The target is a HAD family phosphatase from Bacteroidales. Its site combines a largely hydrophobic, mostly helical surface with a region where loops present acidic side chains and backbone groups among leucines and prolines.

The target sequence: MRTDIDAVFTDFGGVLLHLDFERCFDTFHRLGAETPKEILFKSPEFVRLMRNLETGQIDDDDFFNGLRDLLHIRADNTQMRSAWNTIIGTVPEYKLKVIREIRRHHRLYMVSNTNAPHFDYTRQTLFRGEGLTVDDYFDKLYLSHEIHAVKPEEEFYLKILNDSGENPSRSIFLDDLPANIQGAEKAGFKAYLIDPEEDLRKKITEILA

The starting design, a helical minibinder of 67 residues: MENMSIEELLEKAPEADEEELVEIIYLILKRLGVKTTKEQIRRLKKRLKVKPSKTAVYFIVFYVFYF

The predicted pose of the binder on its target:
């Protein structure tokens, strides 16, 4: 294991978590949204709703009320929440073993652009084996809706470094998006781009050898 | 394609070759206010192994925009 690294900051979605976009859009379609992808991606209002949710500036009900209006469907907020959360897939068992092994030698942090309904669902349903929770796997979770900042904006990296007290030059940053990696590099991290389809165990072994 | 609407770009996607698909996605993301580069989109398209289609555009745009 490397002796020049104290901490690892890892993205969640795409790196650890499988996201099932087709299931989510199919579910909204079954609730009556005839062409959910086209409606949402043409809408500046959806972009604003997502950014506000992602930064914690609106609550769940405000988001689902806005999303329901955009999709022109009659679902209640229980149905909207359930549909929204169908994007949350699984974390493969081997990846759970990988991050536990990282944490035996390094402090481990999650760094995620996410939102309250998705992460509430994650806490309820993922990382639950052996009587554990997501909070047992990480030294801290840095979630965009809780810290009110998003990757790749400089503010995000400054907030997590200030809160954690970690030295960025002794810290690894893992993400599947190049812009987020570039932001981490500008903040002084040793950043590595992760391909969601590659063997994370082999990649982590290479990075930390 | 720089003057095409998002809808016109989407309609062109099924007939696009690999580089045209990258250009279509780049232009859509630019109009949506997402800072990115064509090289980032090429890597993502190759990584996700998507074929020219409207669904491929929707998937990549949403993935890049929100994750």
């Amino acid at each position: 294991m490397r002796t020049d690294i104290d901490a690892v900051f890892t993205d969640f979605g795409g790196v650890l978590l499988h996201l099932d976009f087709e299931r989510c859009f199919d579910t909204f379609h079954r609730l009556g949204a005839e062409t959910p992808k086209e409606i949402l991606f043409k809408s500046p209002e959806f972009v604003r709703l997502m950014r506000n949710l992602e930064t914690g500036q609106i609550d769940d009900d405000d988001f689902f009320n806005g999303l329901r209006d955009l999709l022109h469907i009659r679902a209640d907020n229980t149905q909207m929440r359930s549909a929204w959360n169908t994007i949350i897939g699984t974390v493969p068992e081997y990846k759970l073993k990988v991050i536990r092994e990282i944490r035996r030698h390094h402090r481990l942090y999650m760094v995620s652009n996410t939102n309250a309904p998705h992460f509430d669902y994650t806490r309820q349903t993922l990382f639950r084996g052996e009587g554990l929770t997501v909070d047992d796997y990480f030294d801290k979770l840095y979630l965009s809706h809780e810290i009110h900042a998003v990757k790749p904006e400089e503010e995000f990296y400054l907030k997590i470094l200030n809160d954690s007290g970690e030295n960025p030059s002794r810290s690894i940053f893992l993400d599947d998006l190049p812009a987020n990696i570039q932001g981490a590099e500008k903040a002084g991290f040793k950043a590595y781009l992760i391909d969601p389809e590659e063997d994370l165990r082999k990649k982590i072994t290479e990075i930390l050898a | 394609m720089e003057n095409m609407s998002i809808e016109e770009l989407l309609e062109k996607a099924p007939e696009a070759d690999e580089e045209e698909l990258v250009e279509i996605i780049y232009l859509i993301l630019k109009r949506l206010g997402v800072k990115t580069t064509k090289e980032q989109i090429r890597r993502l398209k190759k990584r996700l192994k998507v074929k020219p289609s409207k669904t491929a555009v929707y998937f990549i745009v949403f993935y890049v925009f929100y994750f």

All structures and binding effects here were computed, not measured. Each variant made a single change to the incumbent, the best binder so far.

The first variant changed F to W at position 62, in the binder's fourth helix, where phenylalanine lay against the target's F21, F41 and F46. The change was predicted to make the binder less sticky, and the starting design stayed. The variant could not be placed reliably on the target, so there were no contacts to explain the loss.

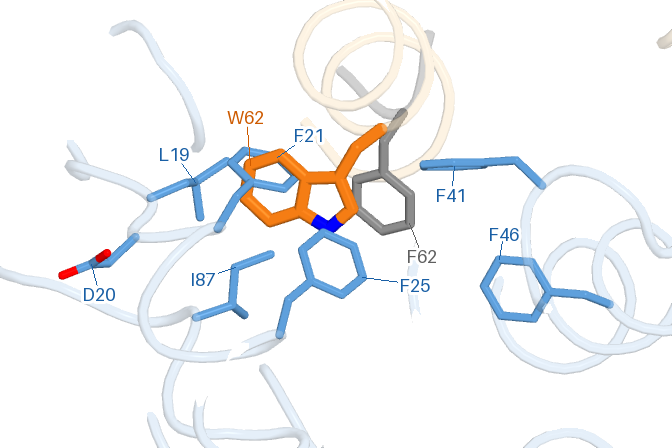
F to W at position 62, overlaid on the earlier pose, with the old side chain gray, the new one orange, and target residues including F21, F41 and F46 blue. These views use one predicted model apiece and draw its polar contacts as dashes; the text follows the consensus of the predictions, so the two can differ.

Next came Q to T at position 40, in the third helix, where glutamine touched the target's P178. Predicted binding went up, and this became the incumbent. Threonine kept that contact, added the target's L177 and hydrogen-bonded to the backbone of A179, while the binder's T37, E39 and L44 joined the same patch. A short side chain with a hydroxyl probably let the helix settle closer.

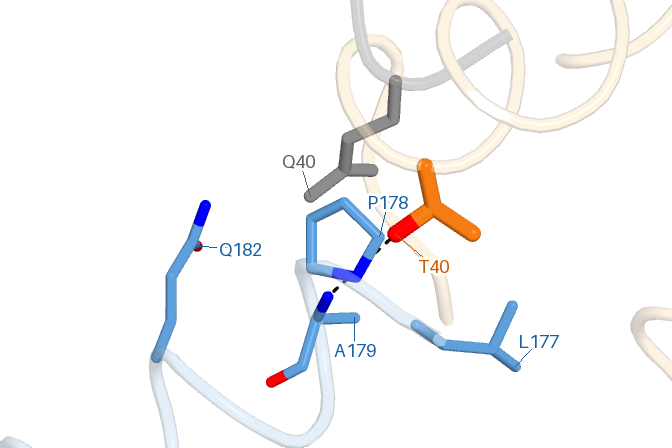
Q to T at position 40, beside target residues L177, P178 and A179.

Y to D at position 63 replaced a fourth-helix tyrosine that rested on the target's F21 and L177 and hydrogen-bonded to D176. Against the incumbent, this was predicted to be a far poorer binder. No dependable pose emerged, but aspartate plausibly both removed the ring's packing and put a negative charge near the target's acidic D176.

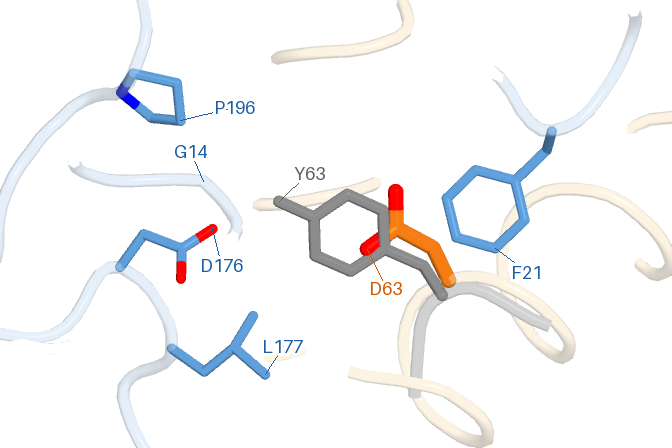
Y to D at position 63, with target residues F21, D176 and L177.

In the third helix, R to W at position 43 replaced an arginine lying against the target's P178 and L193. The computed verdict was improved binding, and the change was kept. Tryptophan held those contacts, reached the target's D195 and hydrogen-bonded to the backbone of D176. Its indole seemed to suit this mixed surface, offering a broad face for packing and an NH for a backbone carbonyl.

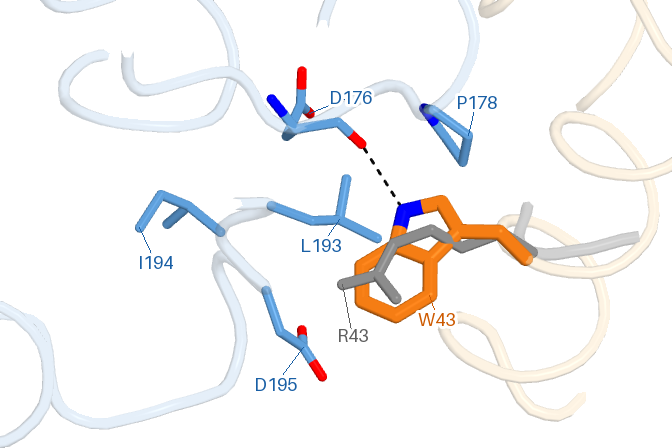
R to W at position 43, with target residues D176, P178, L193 and D195.

One turn along, R to H at position 47 altered a residue that formed a salt bridge with the target's D176, hydrogen-bonded to its backbone and touched D195 and P196. The modelled interaction was much weaker than the incumbent's. Histidine touched and hydrogen-bonded to the target's D195 but left D176 behind. Being shorter and usually neutral, it probably could not supply arginine's reach or charge.

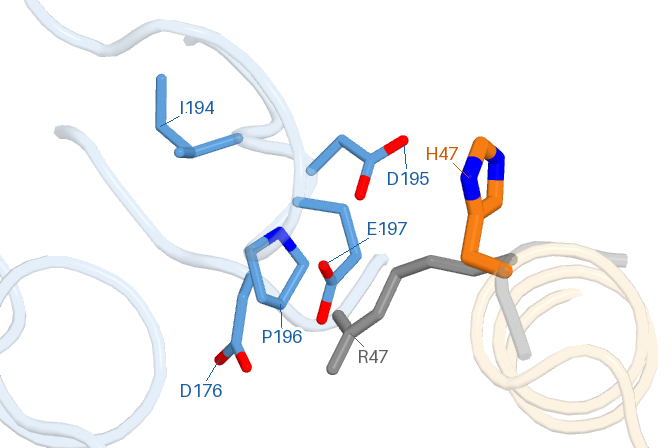
R to H at position 47, near target residues D176, D195 and P196.

Y to T at position 58 swapped out a fourth-helix ring that lay across the target's K37, E38 and F41. The change was predicted to reduce affinity. Threonine retained only F41, and the binder's I6 and I28 lost contact with that same target residue. The tyrosine may have helped organize a cluster around it that a small side chain could not maintain.

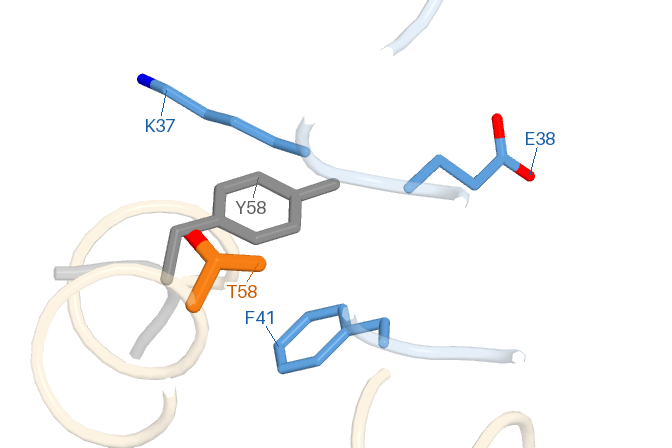
Y to T at position 58, with target residues K37, E38 and F41.

W to F at position 43 revisited the tryptophan that covered the target's P178, L193 and D195 and bonded to the D176 backbone. In the model, it made the binder far less sticky. Phenylalanine still met the target's P178 and L193, but lost D195 and had no donor for the hydrogen bond. An aromatic ring alone was apparently not enough.

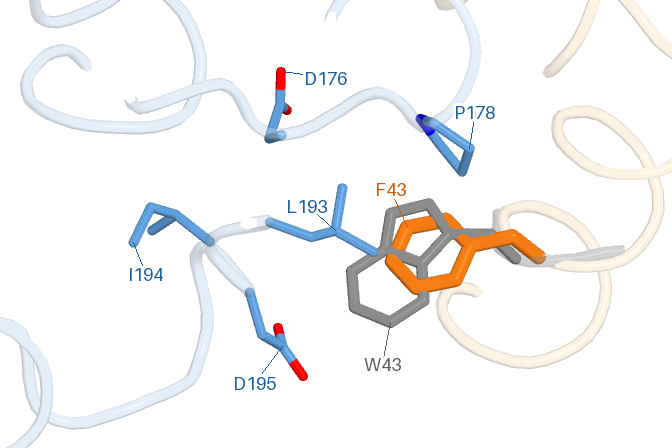
W to F at position 43, beside target residues D176, P178 and L193.

Near the end of the fourth helix, Y to F at position 66 changed a tyrosine that contacted the target's L19, F21, I87 and H118, with a hydrogen bond to H118. Predicted binding rose, giving a new incumbent. Phenylalanine gave up that bond and the target's L19, kept the other contacts, and gained M50 and W84. Without a hydroxyl to satisfy, the ring probably fitted more comfortably among these hydrophobic residues.

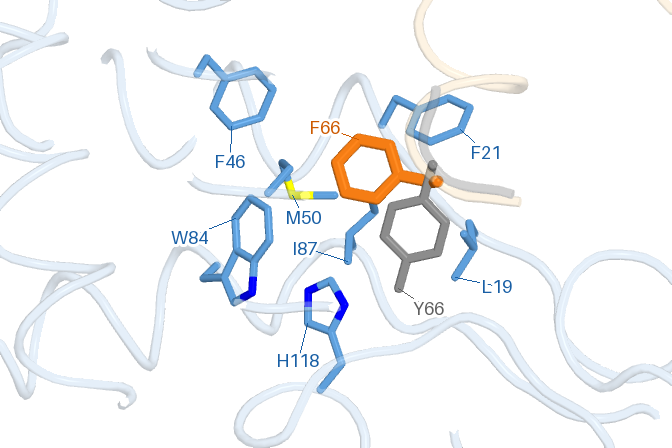
Y to F at position 66, among target residues F21, M50, W84, I87 and H118.

F to L at position 62 replaced a ring that by now touched the target's F25, K37, L40 and F41. The binder was predicted to be essentially unchanged, so the incumbent stayed. Leucine reached the same residues, suggesting that a sizeable aliphatic side chain could do phenylalanine's job here.

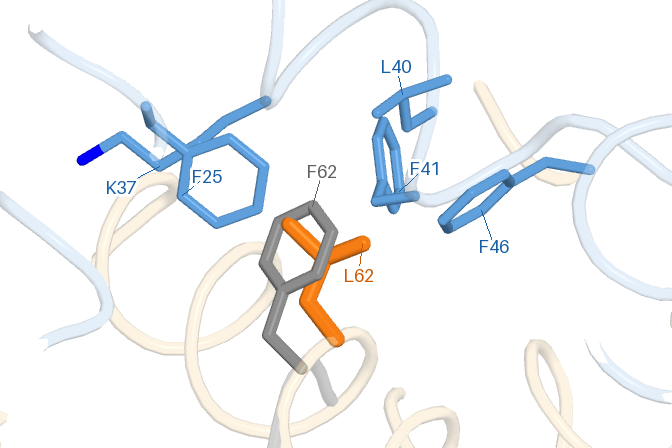
F to L at position 62, with target residues F25, K37, L40 and F41.

W to V at position 43 again exchanged the indole that spanned the target's P178, L193 and D195 and bonded to the D176 backbone. The computed verdict was reduced binding. Valine touched only P178, probably being too short to cover the patch, and could not make the hydrogen bond. The contacts did not explain why it cost less than phenylalanine had, though the two faced different incumbents.

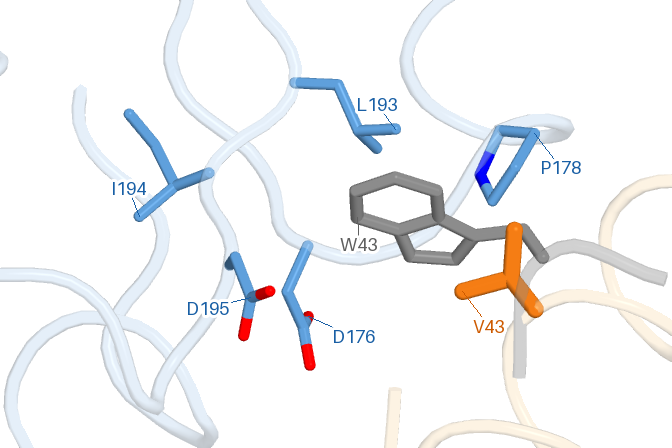
W to V at position 43, near target residues P178, L193 and D195.

R to N at position 47 put an amide in place of the arginine that paired with the target's D176 and leaned on D195 and P196. The interaction was predicted to be far weaker than the incumbent's. The modelling yielded no trustworthy arrangement, but as with histidine, the result pointed to a need for length and positive charge.

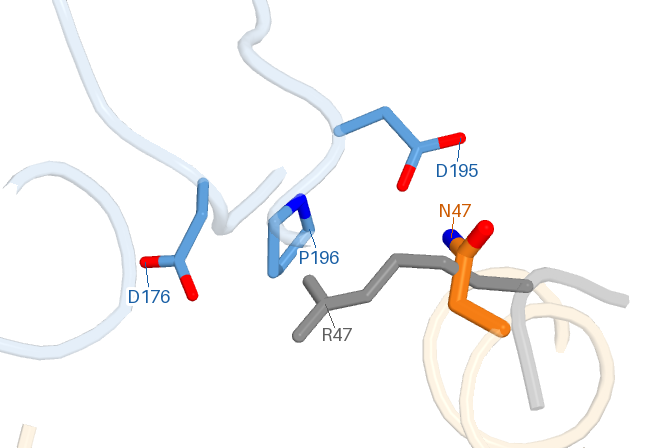
R to N at position 47, with target residues D176, D195 and P196.

Y to L at position 63 exchanged the tyrosine that sat against the target's F21, D176 and L177 and hydrogen-bonded to D176. Computed affinity fell sharply. Leucine touched only F21, and the binder's R47 also lost its salt bridge and backbone hydrogen bond to the target's D176. Taken with the aspartate variant, this suggested that tyrosine's hydroxyl-bearing ring supported a wider polar network.

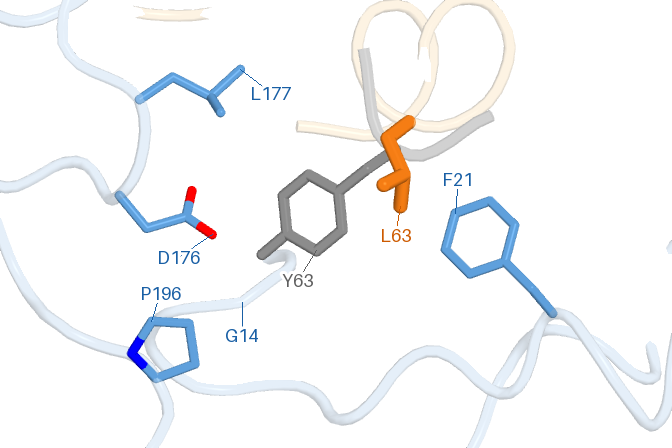
Y to L at position 63, beside target residues F21, D176 and L177.

In the second helix, I to F at position 28 changed a residue in contact with the target's F41. This was expected to leave the binder much less sticky. The new ring still met F41, but the binder's I6 and L10 no longer did. The extra bulk may have crowded the first helix away from that shared partner.

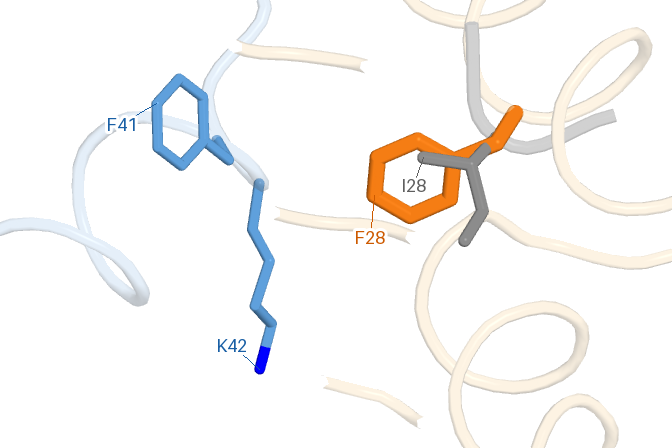
I to F at position 28, with target residues F41 and K42.

V to A at position 34 altered a binder loop residue resting on the target's V47. Predicted binding went down. Alanine lost that contact and only grazed the target's R51, while several fourth-helix contacts shifted. A lone methyl group was probably too small to preserve the loop's hydrophobic foothold.

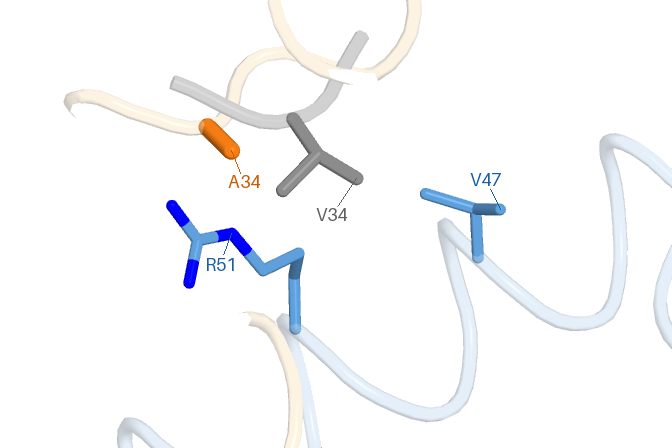
V to A at position 34, near target residues V47 and R51.

F to W at position 62 was then made in the current incumbent, whose phenylalanine touched the target's F25, K37, L40 and F41. It was predicted to give a better binder and was carried forward. Tryptophan let go of the target's F41, kept the rest, added F21, I39 and F46, and hydrogen-bonded to the K37 backbone. Broader packing and the new bond likely accounted for the gain.

The same change had lowered predicted binding in the starting design. The intervening changes at binder positions 40, 43 and 66 may have seated the binder so that the indole could fit, but no variant isolated which of them mattered.

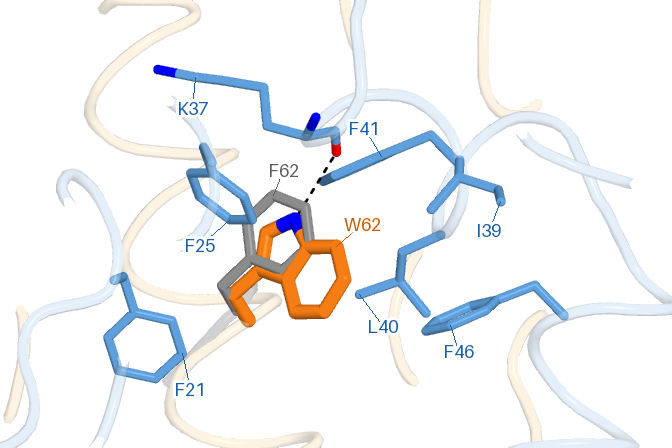
F to W at position 62, among target residues F21, F25, K37, I39, L40 and F46.

T to A at position 40 replaced the threonine that nestled against the target's L177 and P178 and bonded to the A179 backbone. The modelled verdict was greatly reduced binding. The pose was too uncertain to read, but alanine lacks both threonine's hydroxyl and its branching methyl, so the earlier gain over glutamine probably involved more than a reduction in size.

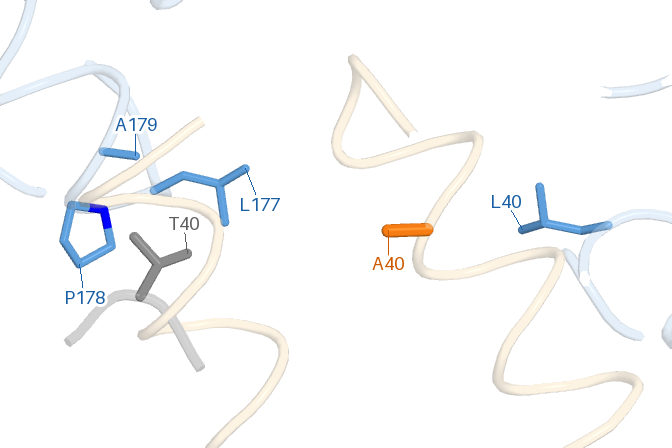
T to A at position 40, overlaid on the earlier pose, with target residues L177, P178 and A179.

K to R at position 46 changed a third-helix lysine with no lasting contact with the target. The computed interaction roughly matched that of the incumbent, which was retained. Arginine found no consistent partner either, and exchanging one positive residue for another off the interface presumably altered little.

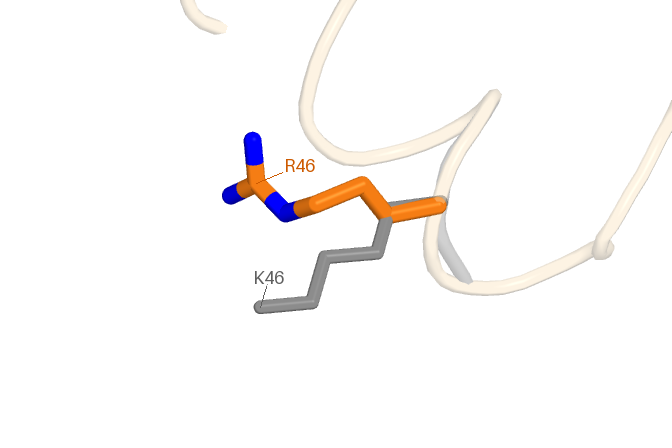
K to R at position 46, with no target residue near enough to be drawn.

W to V at position 62 exchanged the tryptophan that contacted the target's F21, F25, K37, I39, L40 and F46 and bonded to the K37 backbone. The change was predicted to reduce affinity severely. Valine reached only F21 and F25, and the binder's I6 and I28 came away from the target's F41. Although leucine had once stood in for phenylalanine, valine seemed too small to fill the space that tryptophan occupied.

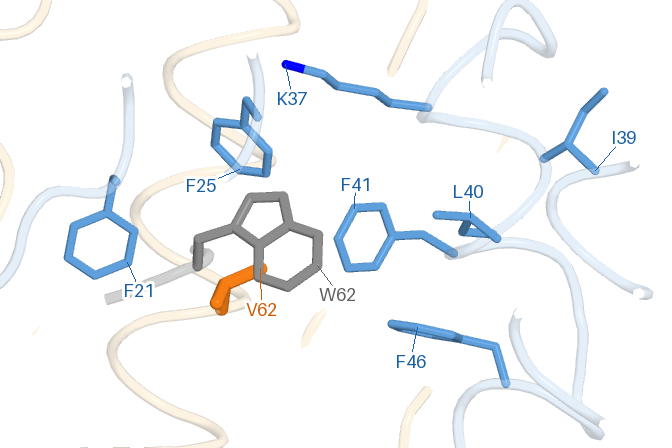
W to V at position 62, with target residues F21, F25, K37 and L40.

The best design overall carried Q to T at position 40, R to W at position 43, F to W at position 62 and Y to F at position 66. It was predicted to bind far better than the starting design, and its interface was modelled with confidence.

Its sequence: MENMSIEELLEKAPEADEEELVEIIYLILKRLGVKTTKETIRWLKKRLKVKPSKTAVYFIVWYVFFF

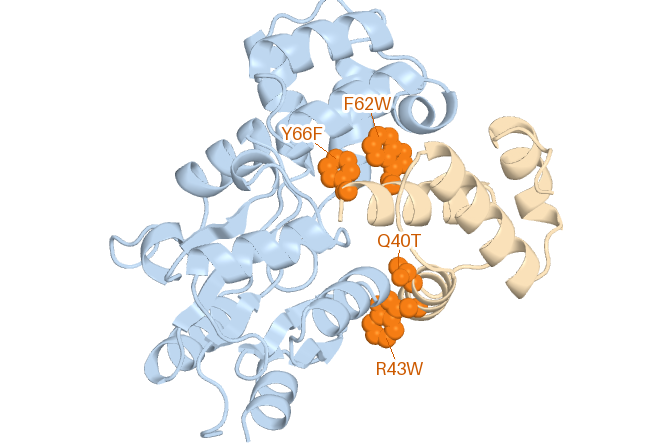
The whole final complex, with the target pale blue, the binder pale orange and the side chains that differ from the start as orange spheres.

The predictions favored a binder that engaged both parts of the site. Around the target's D176 to A179, they preferred side chains that combined packing with a specific polar bond: threonine at binder position 40 for the A179 backbone, tryptophan at 43 for the D176 backbone, arginine at 47 for the salt bridge to D176, and tyrosine at 63 for a hydrogen bond to that same aspartate. Replacements that gave up these bonds all lowered predicted binding, usually by a lot.

On the hydrophobic side, the predictions favored phenylalanine at binder position 66, near the target's W84 and I87, and a large side chain at 62, with tryptophan preferred once the other retained changes were in place. They also favored keeping the binder's Y58 and I28 against the target's F41, and valine at binder position 34. The changes to avoid, by these predictions, were small side chains at 34, 43, 58 or 62, a bulky ring at 28, and a negative charge at 63 or the loss of a positive one at 47, both facing the target's D176.